Changing a nanobody against a DUF4326 protein

The target is a DUF4326 domain-containing protein from Bacteroidetes bacterium ADurb.Bin028, possibly one domain of it: MKRVQRKRTKGYRIPENTKYVGRPTKWGNPFRVEDLGAEESVKRYKECILNNAMCYYYIDEIEASIQFDRFKWMSENLEQLRGFDLACFCSLSVPCHADALIELLS

The starting nanobody, numbered sequentially along its chain, is: QVQLVESGGGLVQPGGSLRLSCVDSRSISDVIISNWYRQAPGKERELVAALVPSGRTLYADSVKGRFTISRDNAKNTVYLQMRDLKPEDTAVYYCNLLRKGSREPDPWGQGTQVTVSS

The two are predicted to dock like this:
């Protein structure tokens, strides 16, 4: 499994055997890089997959309830990504939530 | 210094039951996440159960239907009721409490050993 950068250029197509894991998919990272920086964003994302209750620690209570269900779904469905490369818009030179998904599946 | 004390572990035969306790020296009324983790020899620490606001619970698949997390604010205690214990449940069990508004990670306690053996 490896990261693939999805390009914004007209006509770009995601490679075969590759799943897009960015927003608005259920795999999207709710922890914005512009607020937290890339490392903290990815750390929180991974923590919420490993313990879905951590959503209540990092996110306001009302939104945390919604994100808890989404992260619980991710935890239960992580194996669906096995055997695919993972695409997002993030530069390959920057930490990304796709790195966390690859690590959790390794 | 805040210190969690886990207790209630022991040696038990397969099919047995134990109730673990996690006592905090302070009130737990502001705790928003109550966790139980476990670590078996040669393995990484893993989440067993969590309790969140509104009473929602989360359990590892391996313990669903056998373990129950609960809390008693009057006793400043979080519980893990374990039933139908199996050899694979052998581990040190750790309590971890996260508080509303806290930015500081809670320290791990010393844990309580659970051993399931015939």
């Amino acid at each position: 499994m490896k990261r693939v950068q999805r390009k914004r250029t007209k006509g770009y197509r995601i490679p075969e055997n590759t799943k897009y894991v960015g927003r608005p998919t259920k795999w999207g990272n709710p922890f914005r890089v512009e607020d937290l920086g890339a490392e903290e964003s990815v750390k929180r994302y991974k923590e919420c997959i490993l313990n879905n209750a951590m959503c209540y620690y990092y996110i306001d209570e009302i939104e945390a309830s919604i994100q808890f269900d989404r992260f619980k779904w991710m935890s239960e469905n992580l194996e669906q990504l096995r055997g695919f490369d993972l695409a997002c818009f993030c530069s390959l030179s920057v930490p990304c939530h796709a790195d966390a998904l690859i690590e959790l599946l390794s | 210094q805040v210190q969690l004390v886990e207790s209630g572990g022991g040696l038990v035969q397969p099919g047995g039951s134990l109730r673990l306790s996690c006592v905090d020296s302070r009130s737990i009324s502001d705790v928003i996440i109550s966790n139980w983790y476990r670590q078996a020899p040669g393995k990484e620490r893993e989440l067993v159960a969590a309790l969140v606001p509104s009473g929602r619970t989360l359990y590892a698949d391996s313990v669903k239907g056998r373990f129950t997390i609960s809390r008693d604010n009057a006793k400043n205690t979080v519980y893990l009721q374990m039933r139908d214990l199996k050899p694979e449940d052998t581990a040190v069990y750790y309590c971890n409490l996260l508080r509303k508004g806290s930015r500081e990670p809670d320290p791990w306690g010393q844990g309580t050993q659970v051993t399931v053996s015939s």

All structures and binding changes here are computed predictions, not laboratory measurements.

Problem. The starting design is our reference. Its Asn35 (CDR1) hydrogen-bonds to target Asn51. In CDR2, Arg56 rests on target Phe68 and forms a salt bridge with Asp69, while Leu58 meets target Asn52. Is Asn35Asp/Arg56Thr/Leu58Phe predicted to make a better binder?

Solution. No, a much worse one, with no reliable placement on the target. Losing the salt bridge or putting a charge beside target Asn51 could each contribute.

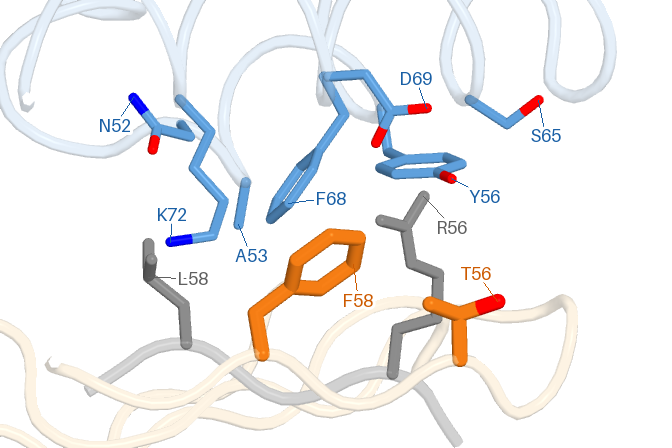
Leu58Phe and Arg56Thr near target Asn52, Phe68 and Asp69, with old side chains gray, new ones orange and target residues blue. The close-ups each come from a single predicted structure, whose polar contacts are dashed; the discussion ignores those that don't recur across predictions.

Problem. Binder Ile32 (CDR1) leans on target Tyr57, Ala50 (CDR2) grazes target Asn51 and Ala53, and Arg56 pairs with target Asp69. Would you estimate that Ile32Val/Ala50Trp/Arg56Tyr strengthens, weakens or preserves binding?

Solution. Weakens it greatly, by this estimate, and the docking becomes uncertain. Tryptophan may not fit where alanine already reaches the target.

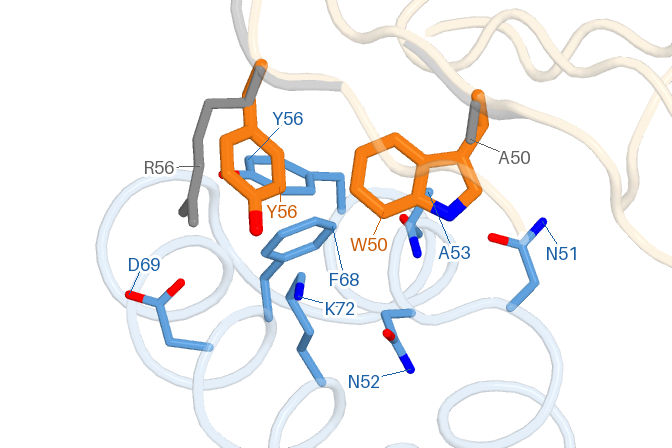
Arg56Tyr and Ala50Trp, laid onto the reference pose, near target Asn51, Ala53 and Phe68.

Problem. Binder Ile33 (CDR1) sits against target Ala53, Met54, Tyr56 and Tyr57. In CDR3, Arg99 brushes that Tyr57 and Ser102 makes a backbone hydrogen bond with it. Does the Ile33Met/Arg99Ala/Ser102Asn variant lose predicted affinity?

Solution. Yes, a great deal, and no dependable complex emerges. Flexible methionine may fill this hydrophobic patch less neatly than branched isoleucine.

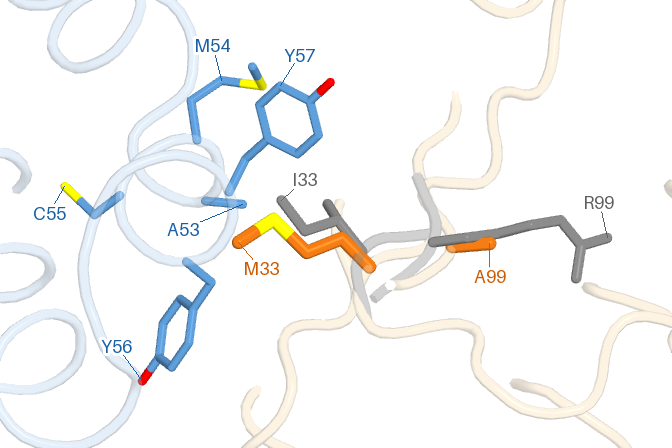
Ile33Met and Arg99Ala, laid onto the reference pose, near target Ala53, Met54, Tyr56 and Tyr57.

Problem. Binder Asn35 bonds to target Asn51, and Arg103 (CDR3) lies near the like-charged target Arg44. Which way does Asn35Thr/Arg103Lys move predicted binding?

Solution. Steeply downward, leaving the pose unresolved. Threonine may be too short to keep the hydrogen bond, while lysine retains the positive charge.

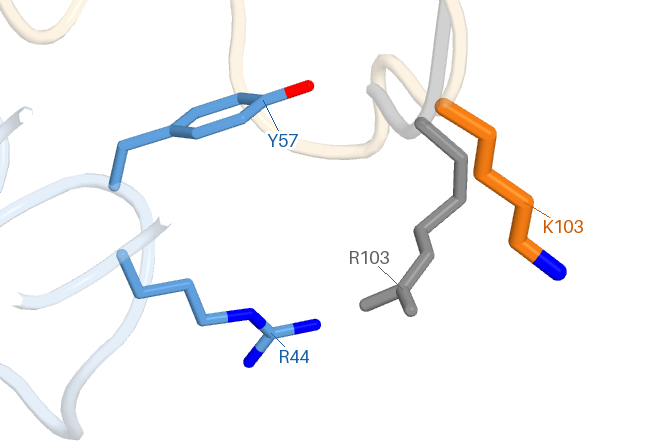
Arg103Lys, laid onto the reference pose, near target Arg44 and Tyr57.

Problem. Binder Arg56 contacts target Phe68 and Asp69, and Leu98 (CDR3) covers target Met54 and Tyr57. Is Arg56Gly/Leu98Gln expected to favour binding or disfavour it?

Solution. Disfavour it strongly, with no convincing fit. Removing one side chain and making the other polar probably costs packing at both sites.

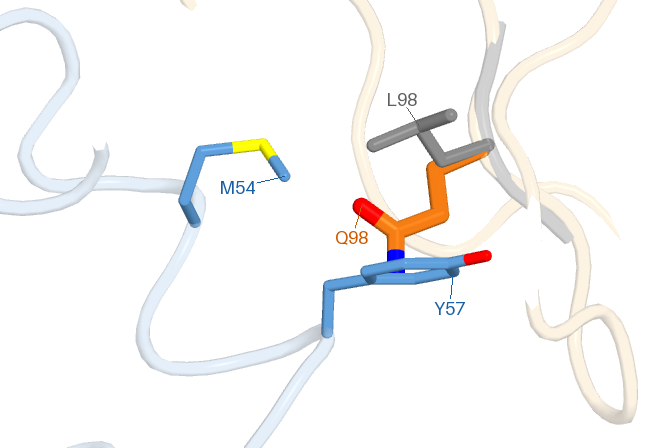
Leu98Gln, laid onto the reference pose, near target Met54 and Tyr57.

Problem. Binder Pro53 (CDR2) touches target Tyr56, Ser102 has its backbone bond with target Tyr57, and Arg103 neighbours target Arg44. Does Pro53Met/Ser102Thr/Arg103Tyr make a better binder in the prediction?

Solution. Yes, it does, and this variant becomes the reference. Thr102 keeps the backbone hydrogen bond with target Tyr57, Tyr103 adds another, and Met53 finds no lasting partner. Relief of repulsion from target Arg44 is a plausible reason, though the three changes share the credit.

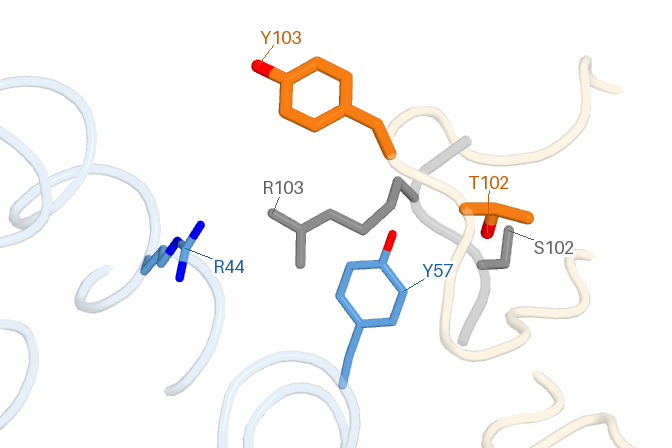
Arg103Tyr and Ser102Thr near target Arg44 and Tyr57.

Problem. Binder Ile33 still contacts target Ala53, Met54, Tyr56 and Tyr57. Leu58 now reaches target Asn52, Ala53 and Phe68, and Thr102 bonds to target Tyr57. What is your estimate of binding for Ile33Phe/Leu58Ile/Thr102Leu?

Solution. Much weaker, by this estimate, and the nanobody cannot be placed with confidence. All three new residues are hydrophobic, so shape may matter, with phenylalanine perhaps crowding its site.

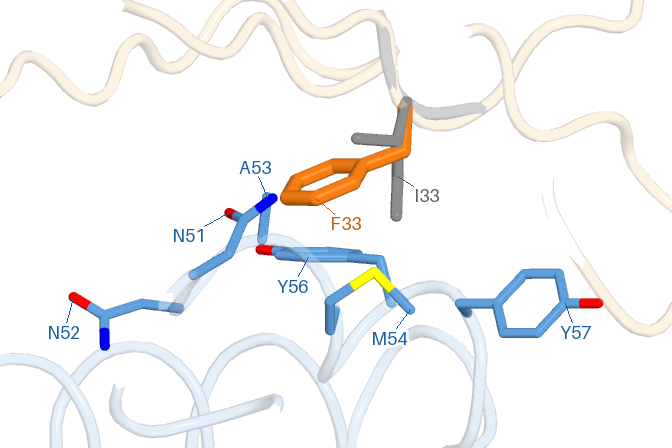
Ile33Phe, laid onto the reference pose, near target Ala53, Met54, Tyr56 and Tyr57.

Problem. Binder Val52 (CDR2) nestles against target Ala53 and Tyr56, and Leu58 against target Asn52, Ala53 and Phe68. Is the Val52Ala/Leu58Glu variant predicted to lose affinity?

Solution. Yes, affinity is lost. Ala52 holds only target Tyr56, while Glu58 contacts target Asn51 and Asn52, hydrogen-bonding to the latter's backbone. Binder Ser54 packs against target Tyr56 and gains a hydrogen bond to it as Arg56 loses one. These polar contacts apparently cannot repay the lost packing on target Ala53 and Phe68.

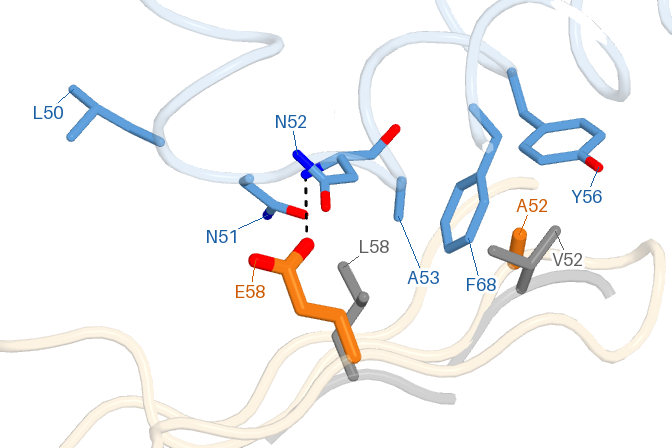
Leu58Glu and Val52Ala near target Asn52, Ala53, Tyr56 and Phe68.

Problem. Binder Ile33 and Val52 share target Ala53 and Tyr56, and Tyr103 has a backbone bond with target Tyr57. In which direction does Ile33Met/Val52Trp/Tyr103Trp shift computed binding?

Solution. Far downward, without a trustworthy pose. Longer and bulkier side chains may jam a patch that compact ones already fill.

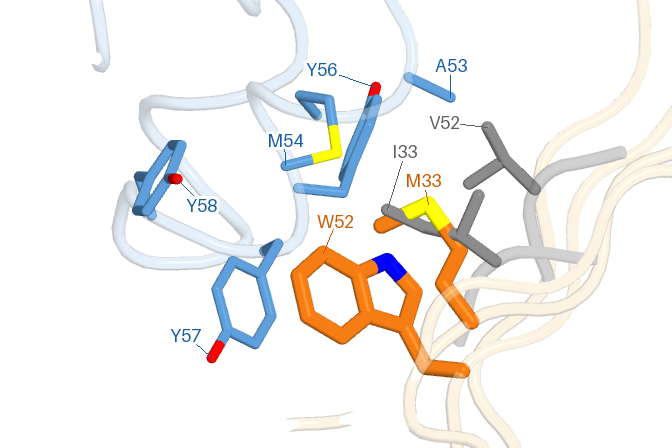
Ile33Met and Val52Trp near target Ala53, Met54, Tyr56 and Tyr57.

Problem. In this reference, binder Arg56 lies against target Tyr56 and Phe68, hydrogen-bonds to that Tyr56 and the backbone of Ser65, and pairs with Asp69. Tyr103 bonds to target Tyr57. Does the prediction have Arg56Glu/Tyr103His favouring or disfavouring binding?

Solution. Disfavouring it heavily, and no clear binding mode remains. Glutamate would likely turn attraction to target Asp69 into repulsion.

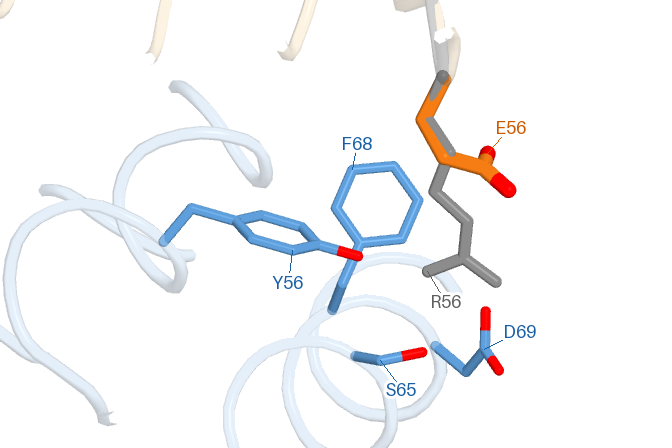
Arg56Glu, laid onto the reference pose, near target Tyr56, Ser65, Phe68 and Asp69.

Problem. Binder Leu58 contacts target Asn52, Ala53 and Phe68. Lys100 (CDR3) skims target Tyr56, Tyr57, Ile59 and Asp60, and Tyr103 bonds to target Tyr57. Should Leu58Trp/Lys100His/Tyr103Arg be a better binder, as modelled?

Solution. No, a far worse one. Trp58 keeps only target Asn52, His100 just grazes target Tyr57, and Arg103 has no stable contact. The large ring seems unable to settle on target Ala53 and Phe68, and the lost hydrogen bond may add to the cost.

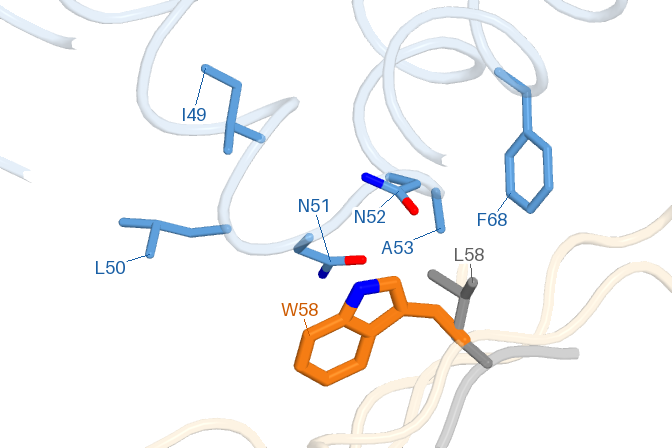
Leu58Trp near target Asn52, Ala53 and Phe68.

Problem. Binder Ser54 (CDR2) lightly touches target Tyr56. Arg56 engages target Tyr56, Ser65, Phe68 and Asp69, and Leu58 meets target Asn52, Ala53 and Phe68. Would you estimate that Ser54Asn/Arg56Leu/Leu58Val strengthens, weakens or preserves binding?

Solution. Strengthens it, by this estimate, giving a new reference. Leu56 packs against target Tyr56 and Phe68, Val58 against target Ala53 and Phe68, and Asn54 brushes target Tyr56 and Glu61. Binder framework Tyr37 gains a hydrogen bond to target Asn51, while Ile33 leaves target Met54 and Tyr57. The salt bridge is evidently dispensable here, perhaps because the aliphatic pair fits the nonpolar surface well.

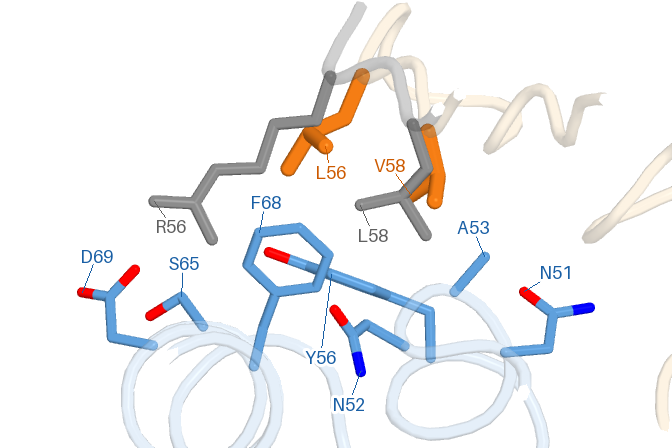
Arg56Leu and Leu58Val near target Ala53, Tyr56, Phe68 and Asp69.

Problem. Binder Ile33 now rests on target Ala53 and Tyr56, and Leu56 on target Tyr56 and Phe68. Does the Ile33Val/Leu56Ile variant lose predicted affinity?

Solution. No, it gains affinity and becomes the reference. Val33 keeps both partners and adds target Tyr57, while Ile56 has the same partners as leucine. The smaller valine may allow closer seating, though neither change is tested alone.

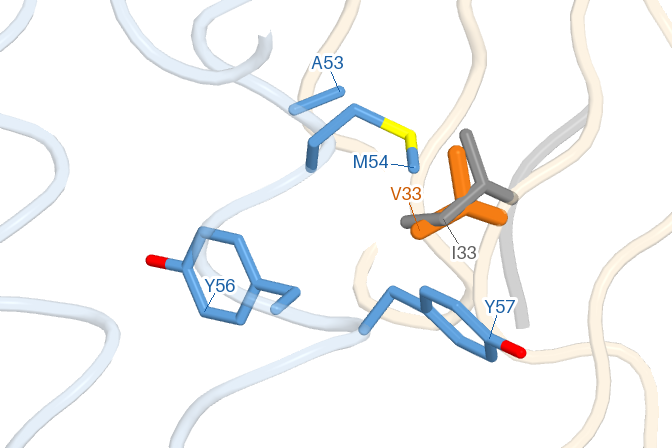
Ile33Val near target Ala53, Met54, Tyr56 and Tyr57.

Problem. In this reference, binder Asn54 and Tyr103 only graze target Tyr56 and Tyr57, respectively. Which way does predicted binding go with Asn54Ser/Tyr103Arg?

Solution. Sharply downward. The nanobody shifts, Ser54 has no steady partner, and Val33 loses target Tyr56. Arg103 again sits near target Arg44, suggesting repulsion: even a lightly touching position can matter through its charge.

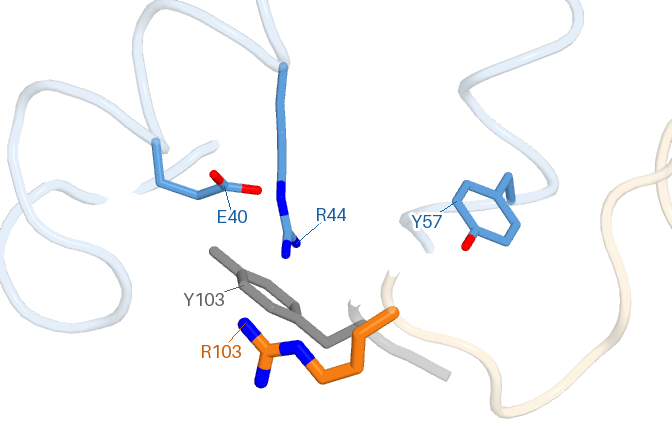
Tyr103Arg near target Glu40, Arg44 and Tyr57.

Problem. Binder Ala50 skims target Asn51 and Ala53, Val58 sits on target Ala53 and Phe68, and Tyr103 brushes target Tyr57. Is Ala50Pro/Val58Arg/Tyr103Trp expected to favour binding or disfavour it?

Solution. Disfavour it greatly, and its position on the target is uncertain. Proline may distort the binder's strand, and arginine brings charge to a nonpolar contact.

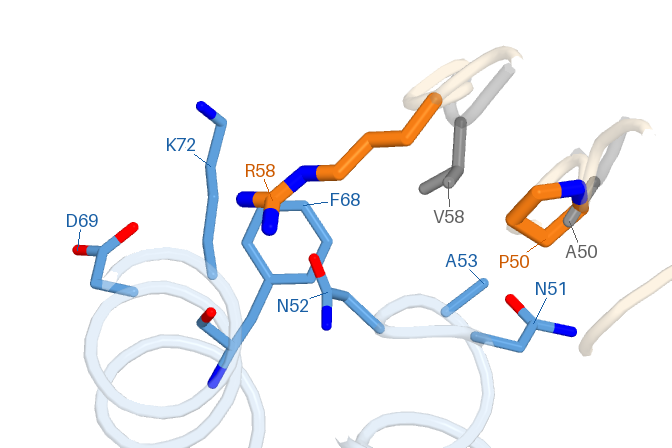
Val58Arg and Ala50Pro, laid onto the reference pose, near target Asn51, Ala53 and Phe68.

Problem. Binder Asn35 bonds to target Asn51, Ile56 covers target Tyr56 and Phe68, and Val58 meets target Ala53 and Phe68. Is Asn35Asp/Ile56Gln/Val58Pro predicted to make a better binder?

Solution. No, a much worse one, lacking a credible pose. Aspartate cannot donate a hydrogen bond as asparagine can, and the other changes probably disturb packing on target Phe68.

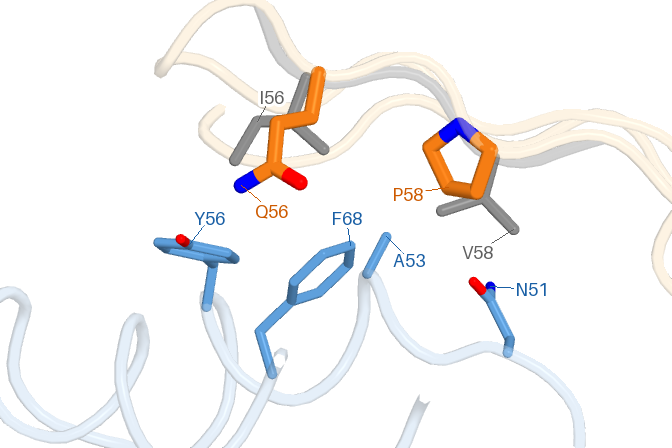
Ile56Gln and Val58Pro, laid onto the reference pose, near target Ala53, Tyr56 and Phe68.

The best design overall carries Ile33Val/Pro53Met/Ser54Asn/Arg56Ile/Leu58Val/Ser102Thr/Arg103Tyr. It has a confidently modelled interface and is predicted to bind far better than the start: QVQLVESGGGLVQPGGSLRLSCVDSRSISDVIVSNWYRQAPGKERELVAALVMNGITVYADSVKGRFTISRDNAKNTVYLQMRDLKPEDTAVYYCNLLRKGTYEPDPWGQGTQVTVSS

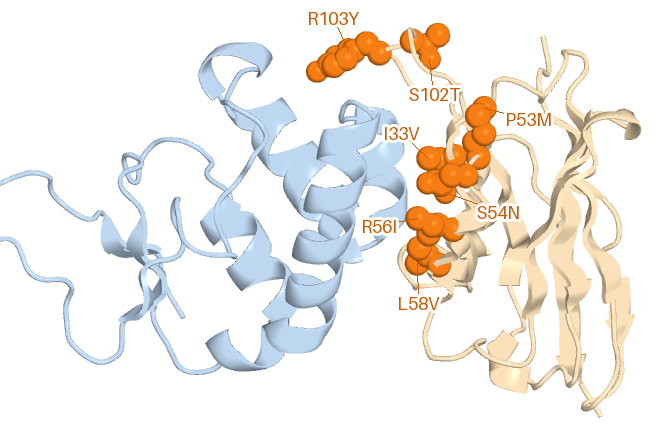
The whole final complex, with the target pale blue, the binder pale orange and side chains that differ from the start as orange spheres.

The predictions favour modest aliphatic side chains over the target's helical Ala53, Met54, Tyr56, Tyr57 and Phe68. Binder Ile32, Val33, Val52, Ile56, Val58 and Leu98 provide this cover. Target Asn51, in a loop, takes hydrogen bonds from binder Asn35 and Tyr37, with framework Leu47 packed alongside. In CDR3, Lys100 hydrogen-bonds to the backbone of target Ile59, Thr102 makes a backbone bond with target Tyr57, and tyrosine is preferred at 103.

The predictions disfavour variants with large rings at binder positions 33, 50, 52 or 58, charge at 58, acid or glutamine at 56, a replacement for Asn35, or positive charge at 103 near target Arg44. Every variant combines changes, so these are trends rather than verdicts on single residues.